The binder, an antibody Fv, covered a largely acidic surface of a Spirochaetaceae transcriptional regulator, where helices flank a stretch of strand and its adjoining loops. Every structure here was computed, and every verdict on binding came from calculation rather than experiment.

Target sequence: MVQRFYFIEENEEIAGVYMDREIAREEAVYLKEDHPLDHFKLYSLTMAELENYPDEFDFAEDAGLVQHI

Starting design: VH: QVQLVQSGAEVKKPGASVKVSCKASGYTEGSNIYHWVRQAPGQGLEWMGTIGVKARKTNYAQKFQGRVSMTRDTSTSTVYMELSSLRYEDTAVYYCARVPGSYLGGSYSDNSNVADYWGQGTLVTVSS VL: QSVLTQPASVSGSPGQSITISCTGTSSDVERRHFGSWYQQHPGKAPKLMIYEVSKRGSGVSSRFSGSKSGNTASLTISGLQAEDEADYYCFSYRGFRYAVFGGGTKLTVL

This is the structural model for those sequences.
């Protein structure tokens, strides 16, 4: 299966990254409850796509989900 | 094996600032997120904030918002915590740590024991 | 804002089991990865004992176990030994953005 990374964007900044869609959805709900005036987006990238998205890659690397080769 | 070595103890006057360094040595695996935690004498642990060194994402506890700044220098593998407008109640031991993030994206391994890494602590004393 | 409530102290005799509780005051304590626990001996940095509710940190004895029910996480120490006398803190990651420690529990081994 294709590996996917799910990102939460809060006010146009990356606020979280997850490898499970339902966990990401649940966390987005909690973030919206805590910050009801913020704008949130939930989106995903495959591993292949991630290599073309340096900001998302850096965030995922900080989270320990990917390693820079 | 990771070792976190912090800068030495400091004595500061009220109103001053302090900048504590935390240098990582050895191979670092897993999360690149550093936590800063302080402990006043006889008190519990208090989370101050985090910095992710690649994305440079910082998150600060509300109590310290506006007084704390966390930065990094990747060339020296060092992170910094600066606390300004010091008060007597800021007297504490300040720790840097790399600890398992609770689901910062499923950074987990079911087949291995996960370790935390803590600096030795830096005593900051605020006195006149 | 999350507040994690722990008893100020607990005690037990060598060989007994004790349980330390950590109760959240909001629905976020129902989150999947709420229950982490740290041990701290005097003058030393904290050490991770339990993460993700029930997983043991590196080099942690199987005498330490974690669980969660409702909005309460529990740390259980079986076969209590003198070296277990320490302060114990629960820790919660809230909303991917920040974290909080419980107030701490002093464990005394009598």
């Amino acid at each position: 299966m294709v590996q996917r990374f799910y990102f939460i964007e809060e006010n146009e900044e990356i606020a979280g990254v997850y490898m499970d869609r339902e966990i990401a959805r649940e966390e987005a709900v909690y973030l919206k409850e805590d910050h009801p005036l913020d704008h949130f987006k939930l989106y995903s990238l495959t591993m292949a796509e991630l290599e073309n998205y340096p900001d998302e890659f850096d965030f995922a690397e900080d989270a320990g989900l990917v390693q820079h080769i | 094996q990771v070792q976190l070595v912090q800068s030495g103890a400091e004595v500061k006057k009220p109103g001053a600032s302090v900048k504590v360094s935390c240098k990582a040595s050895g191979y670092t695996e897993g999360s690149n997120i550093y936590h800063w935690v302080r402990q006043a004498p006889g008190q519990g642990l208090e989370w101050m904030g985090t910095i992710g060194v690649k994305a440079r994402k910082t998150n600060y506890a509300q109590k310290f918002q506006g007084r704390v700044s966390m930065t990094r220098d990747t060339s020296t593998s060092t992170v910094y915590m600066e606390l300004s407008s010091l008060r007597y109640e800021d007297t504490a031991v300040y720790y840097c740590a790399r600890v398992p993030g609770s689901y910062l994206g499923g950074s987990y391994s079911d087949n291995s024991n996960v370790a935390d890494y803590w600096g030795q602590g830096t005593l900051v004393t605020v006195s006149s | 804002q999350s507040v994690l409530t722990q008893p100020a102290s607990v005690s037990g005799s060598p060989g007994q089991s004790i349980t330390i509780s950590c109760t959240g005051t909001s629905s976020d304590v129902e989150r999947r990865h709420f229950g982490s626990w740290y041990q701290q001996h005097p003058g030393k940095a904290p050490k991770l004992m339990i993460y993700e509710v029930s997983k043991r940190g590196s080099g942690v004895s199987s005498r330490f176990s974690g669980s969660k029910s409702g909005n309460t996480a529990s740390l259980t120490i079986s076969g209590l030994q003198a070296e277990d006398e320490a302060d114990y803190y629960c820790f919660s990651y809230r909303g991917f953005r920040y974290a909080v420690f419980g107030g701490g529990t002093k464990l005394t081994v009598l």

Heavy and light chain residues carry the prefixes H: and L:, numbered sequentially along each chain. Unprefixed residues belong to the target.

## Round 1

The swaps were H:asparagine 32 to glycine, L:arginine 94 to lysine and L:glycine 95 to arginine. H:Asn32 had hydrogen-bonded to Glu61 and Asp62, L:Arg94 had paired with Asp34, and L:Gly95 had grazed Glu27 and Leu31.

Together they were predicted to be neutral, and the starting design remained the current lead. H:Gly32 kept a backbone bond to Asp62, both new basic residues paired with Asp34, and L:Arg95 lay against Tyr30 and Leu31. Gains may have offset the lost Glu61 bond.

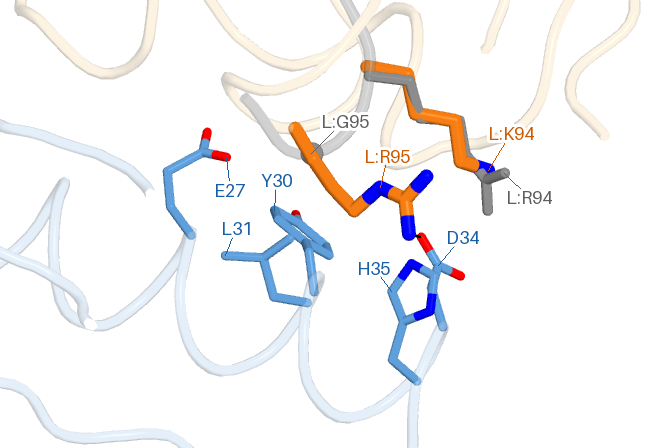
L:arginine 94 to lysine and L:glycine 95 to arginine near Tyr30, Leu31 and Asp34, with old side chains gray, new ones orange and target residues blue. In every panel, a dashed line is a polar contact in that particular model; the text follows the consensus of the predictions, so the two can differ.

## Round 2

This round changed H:arginine 56 to glycine, H:tyrosine 108 to proline and L:glutamate 30 to glycine. Only H:Arg56 had reached the target, brushing Asp62.

The variant was more likely to bind, by the model, and became the current lead. No new contacts explained this, though altered loop shapes may have contributed.

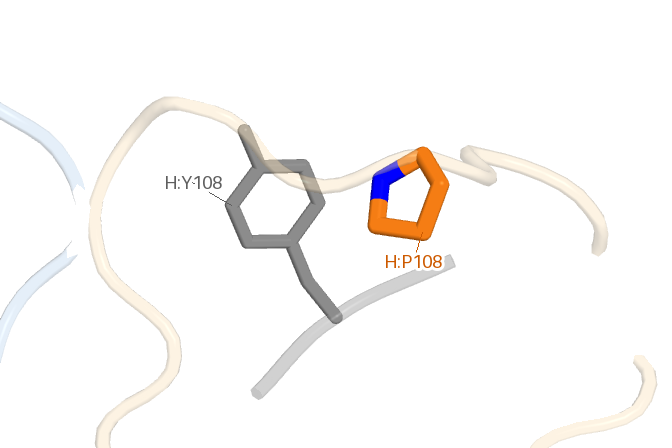
H:tyrosine 108 to proline, with the old binder overlaid on the new pose and no target residue near enough to draw.

## Round 3

H:asparagine 111 to glycine came with L:tyrosine 98 to arginine. The asparagine had no stable contact, while the tyrosine had hydrogen-bonded to His35.

The pair was predicted to be highly damaging and was dropped. L:Arg98 formed a salt bridge with Asp34, but L:Arg97 lost His35 and L:Phe96 lost Tyr18. The added charge apparently could not compensate for a disturbed loop.

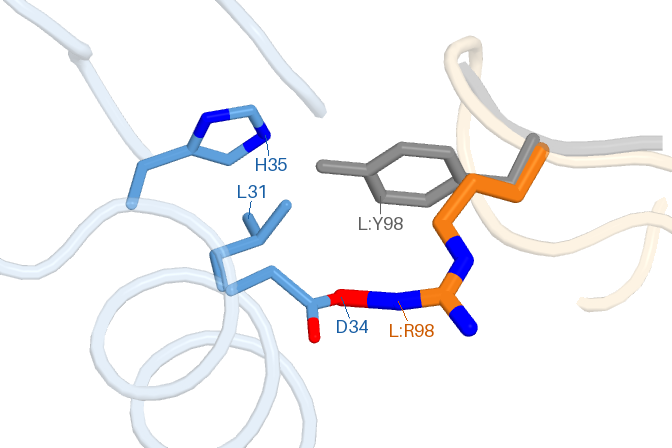
L:tyrosine 98 to arginine beside Leu31, Asp34 and His35.

## Round 4

Next came H:isoleucine 33 to tyrosine and L:serine 27 to tyrosine. The original residues had rested on Asp62 and Tyr30, respectively.

By the model, this design was far less likely to bind. H:Tyr33 added a bond to the Ala63 backbone and L:Tyr27 stayed on Tyr30, but the pose shifted, separating H:Asn32 from Asp62 and L:Phe96 from Ala63. One or both rings may have been too bulky.

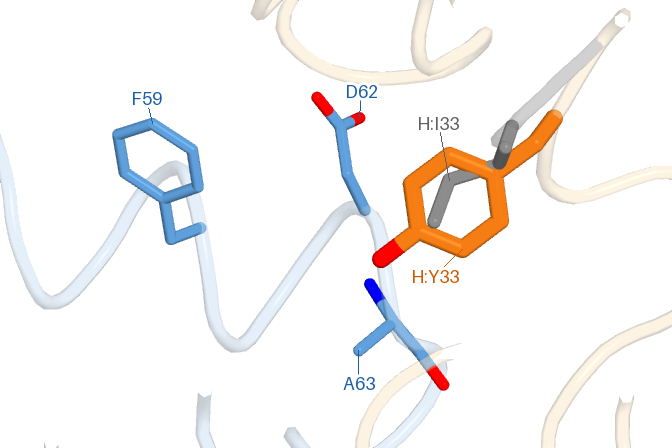
H:isoleucine 33 to tyrosine near Phe59, Asp62 and Ala63.

## Round 5

The swaps were H:glycine 52 to leucine, H:glycine 56 to arginine and L:tyrosine 93 to serine. Both glycines had skimmed Asp62, and the tyrosine had no lasting contact.

A strongly deleterious effect was predicted. H:Leu52 settled against Phe59 and Asp62, while the other new residues stayed clear of the target. L:Phe96 moved from Tyr18 and Ala63 to Ala15, and L:Arg97 lost its His35 bond. Perhaps L:Tyr93 had braced their loop.

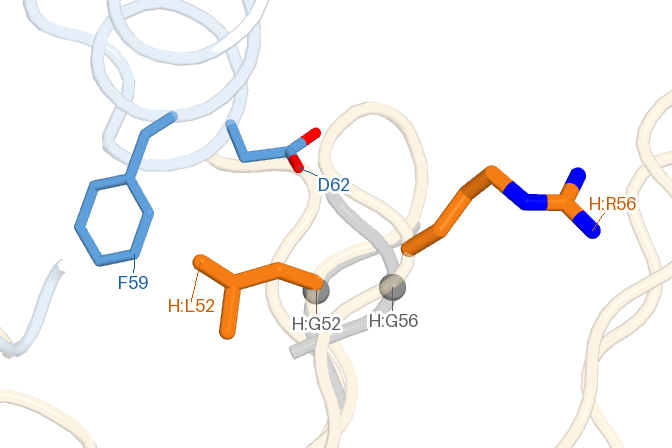
H:glycine 52 to leucine and H:glycine 56 to arginine, with Phe59 and Asp62.

## Round 6

This round combined H:valine 99 to leucine, H:asparagine 111 to aspartate and L:tyrosine 93 to isoleucine. None of the old residues had consistently touched the target.

The combination was predicted to be very harmful. The replacements made no stable contacts either, yet L:Phe96 again lost Tyr18 and L:Arg97 lost His35. Similar losses had accompanied earlier swaps at H:111 and L:93, suggesting indirect support for the loop.

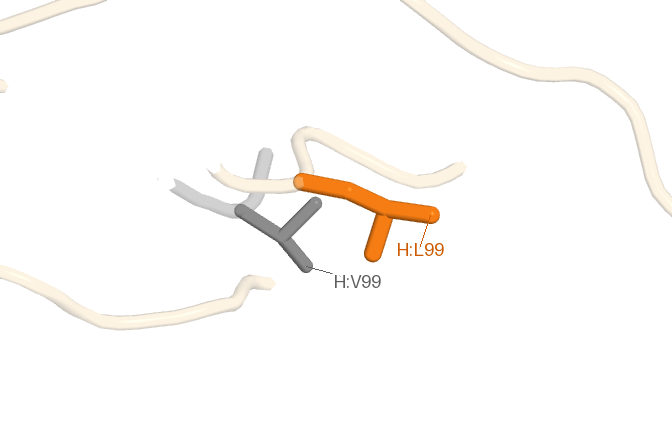
H:valine 99 to leucine, with no target residue within drawing range.

## Round 7

H:valine 99 to leucine returned, now with H:glycine 101 to glutamine. Neither old residue had a persistent contact.

Predicted to be beneficial, both swaps joined the current lead. H:Gln101 only grazed Ala63 and H:Leu99 stayed off the target, leaving the gain unexplained. The leucine alone was thus unlikely to account for round 6.

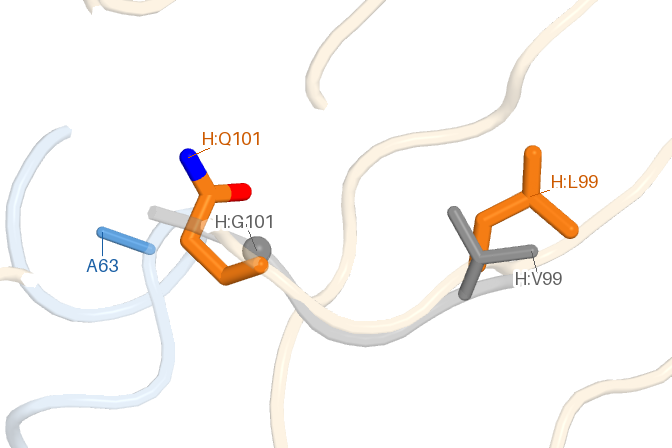
H:glycine 101 to glutamine and H:valine 99 to leucine, with Ala63.

## Round 8

The swaps were H:glutamate 29 to arginine and H:asparagine 32 to aspartate. The former had brushed Gln67, and the latter had lain against Asp62, bonding backbone to backbone.

They were predicted to be tolerated, and the current lead stood. H:Arg29 still only brushed Gln67. H:Asp32 brought a like charge near Asp62 but kept the backbone bond, which may matter more than this side chain.

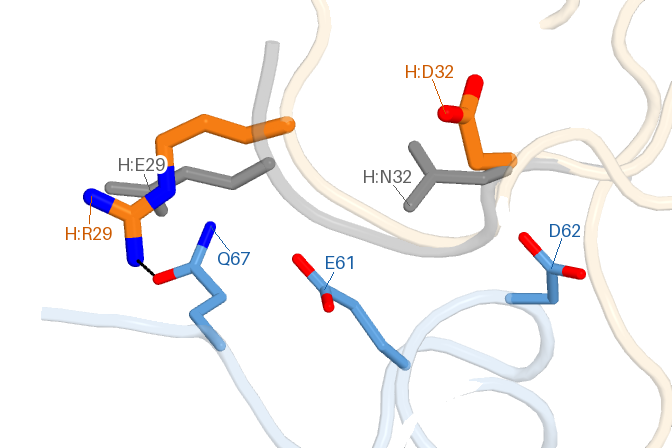
H:asparagine 32 to aspartate and H:glutamate 29 to arginine near Glu61, Asp62 and Gln67.

## Round 9

H:valine 53 to methionine accompanied H:serine 112 to glycine. The valine's backbone had bonded to Asp62, while the serine had no regular contact.

The pair was predicted to be advantageous and was carried forward. H:Met53 kept the bond, H:Gly112 stayed clear of the target, and L:Tyr98 lost its His35 bond. These contacts did not explain the improvement.

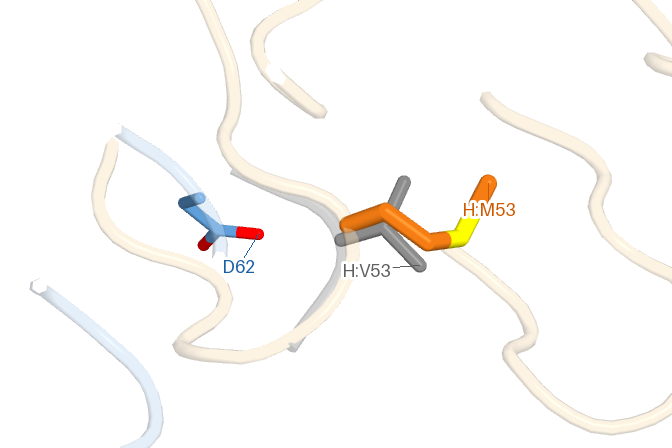
H:valine 53 to methionine beside Asp62.

## Round 10

One loop received L:arginine 94 to glutamate, L:phenylalanine 96 to leucine and L:arginine 97 to tyrosine. L:Arg94 had paired with Glu27, and L:Arg97 with Glu10 while also touching Leu31 and His35. L:Phe96 had nestled among Gly16, Val17, Tyr18, Phe59 and Ala63.

Binding became much less likely, by the model. L:Glu94 disengaged, L:Leu96 touched only Leu31, and L:Tyr97 hydrogen-bonded to Glu10 without a salt bridge. H:Leu104 also lost Met19 and Leu65. Removing positive charge and aromatic packing together probably suited this acidic, partly hydrophobic surface poorly.

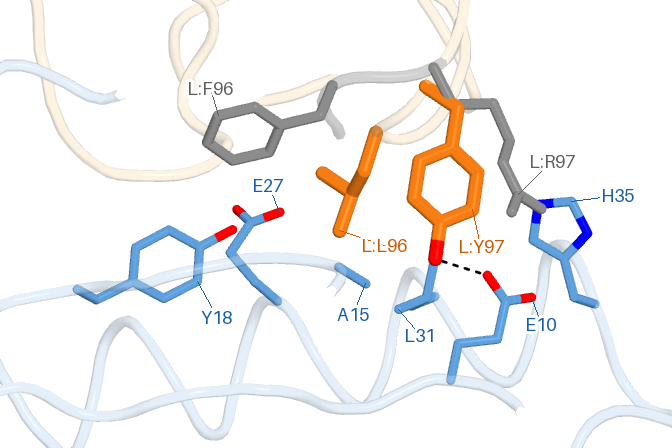
L:phenylalanine 96 to leucine and L:arginine 97 to tyrosine near Glu10, Tyr18, Leu31 and His35, with the old binder overlaid on the new pose.

## Round 11

The swaps were H:glycine 30 to asparagine and L:phenylalanine 96 to isoleucine. The glycine had skimmed Glu61 and Gly64, and the phenylalanine had filled the patch between Tyr18 and Phe59.

The change was predicted to be severely damaging. H:Asn30 made only glancing contact, L:Ile96 retained just Phe59, and H:Leu104 lost Tyr18 and Met19. Like leucine, isoleucine seemed unable to cover what the flat ring had.

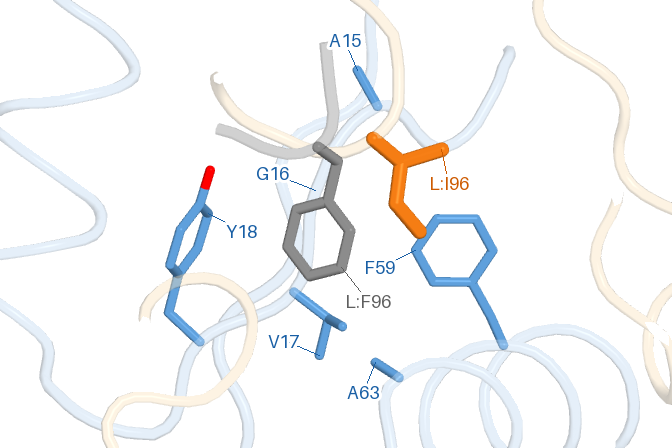
L:phenylalanine 96 to isoleucine among Gly16, Val17, Tyr18, Phe59 and Ala63.

## Round 12

H:glycine 106 to leucine was paired with L:glycine 95 to tryptophan. The first glycine had grazed Met19, and the second Ala15, Tyr18 and Glu27.

These swaps were predicted to be harmful. H:Leu106 remained peripheral. L:Trp95 bonded to the Val17 backbone and lay on Tyr18 and Ala63, but L:Phe96 lost Tyr18 and L:Tyr98 lost Leu31 and its Asp34 bond. The new ring may have competed with its neighbors.

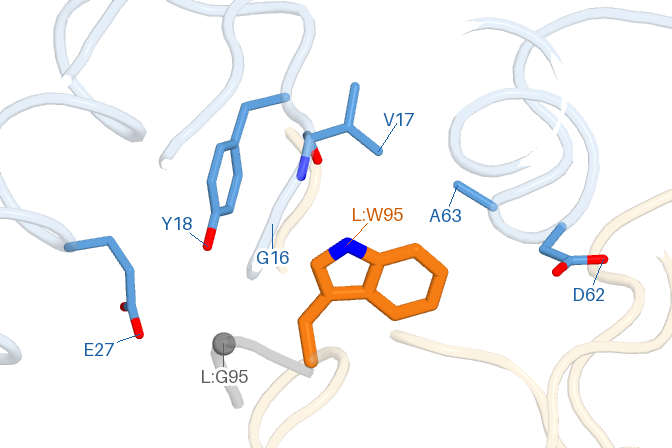
L:glycine 95 to tryptophan near Val17, Tyr18 and Ala63.

## Round 13

This round tried H:isoleucine 33 to histidine and L:glycine 95 to tyrosine. The isoleucine had leaned on Asp62, and the glycine had lightly touched Ala15, Tyr18 and Glu27.

The design was less likely to bind, by the model. H:His33 added a bond to the Asp62 backbone, L:Tyr95 merely brushed Tyr18, and L:Tyr98 again lost Leu31. Rings at either position may crowd the interface, though neither was tested alone.

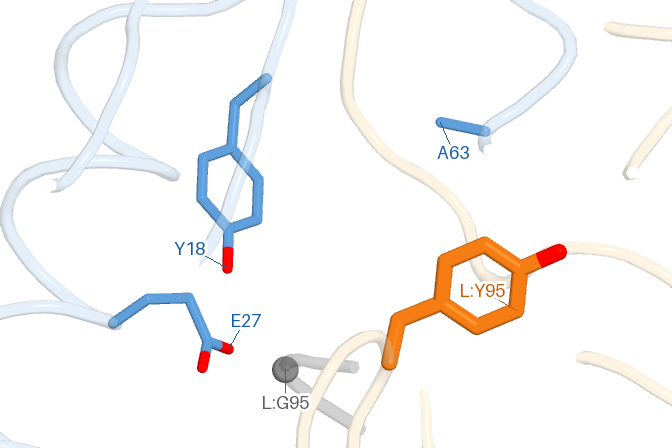
L:glycine 95 to tyrosine with Tyr18, Glu27 and Ala63.

## Round 14

The swaps were H:glycine 52 to glutamine, H:proline 108 to isoleucine and H:alanine 115 to threonine. Only the glycine had approached the target, at Asp62.

The set was predicted to be harmless, leaving the current lead in place. H:Gln52 met Phe59 and Asp62, and H:Ile108 reached Leu65. However, H:Asn32 lost Glu61, H:Met53 lost its Asp62 bond and H:Ala55 lost Asp58, so the changes may have cancelled out.

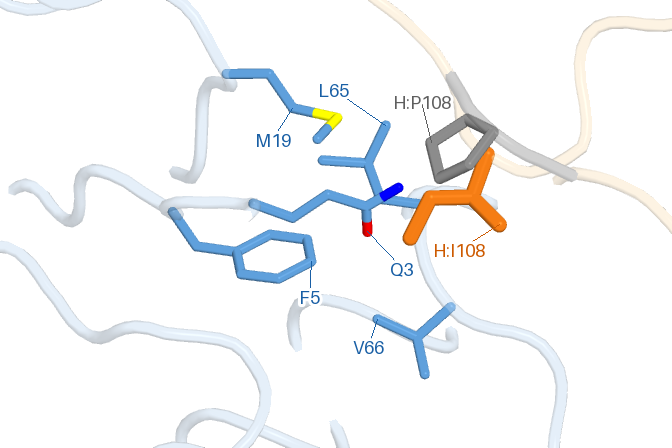
H:proline 108 to isoleucine near Met19, Leu65 and Val66.

## Round 15

H:glycine 52 to lysine came with L:tyrosine 98 to methionine. The glycine had skimmed Asp62, while the tyrosine had rested on Leu31 and hydrogen-bonded to Asp34.

The prediction was deleterious. H:Lys52 lay against Phe59 and Asp62, but neighboring contacts with Asp58, Phe59 and Glu61 disappeared, and L:Met98 disengaged. Since glutamine at H:52 had been tolerated, the missing tyrosine was a plausible cause.

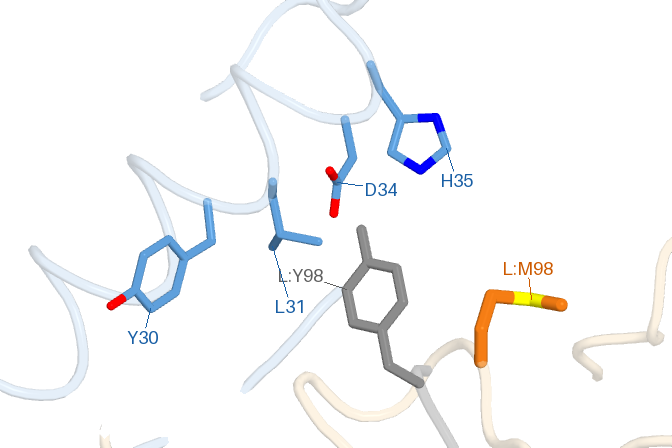
L:tyrosine 98 to methionine near Leu31, Asp34 and His35.

## What the predictions favored

The best design came from round 9 and carried the swaps of rounds 2, 7 and 9. By the model, it was far more likely to bind than the start, with a confidently predicted interface.

Final design: VH: QVQLVQSGAEVKKPGASVKVSCKASGYTEGSNIYHWVRQAPGQGLEWMGTIGMKAGKTNYAQKFQGRVSMTRDTSTSTVYMELSSLRYEDTAVYYCARLPQSYLGGSPSDNGNVADYWGQGTLVTVSS VL: QSVLTQPASVSGSPGQSITISCTGTSSDVGRRHFGSWYQQHPGKAPKLMIYEVSKRGSGVSSRFSGSKSGNTASLTISGLQAEDEADYYCFSYRGFRYAVFGGGTKLTVL

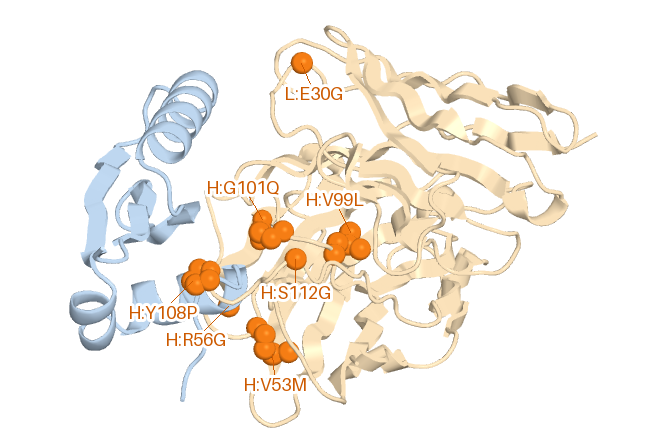
The final complex, with the target pale blue, the binder pale orange and side chains that differ from the start as orange spheres.

The predictions favored phenylalanine at L:96 between Tyr18 and Phe59, basic residues at L:31 and L:94 facing Glu27, and arginine at L:97 facing Glu10. Tyrosine at L:98 supplied both packing on Leu31 and a hydrogen bond to Asp34.

On the heavy chain, H:31 to H:33 and H:53 to H:55 surrounded Asp62, largely through hydrogen bonds involving backbone, and H:32 and H:53 accepted different side chains. H:Lys57 paired with Glu13, while H:Tyr103 and H:Leu104 provided hydrophobic cover for Ile23, Tyr18 and Leu65.

The predictions disfavored designs with aliphatic residues at L:96, rings at H:33 or L:95, or replacements of L:Tyr98, L:Tyr93 or H:Asn111, although no swap was tested alone. Predicted gains came from swaps with little new contact, while extra contacts that displaced existing ones brought no benefit.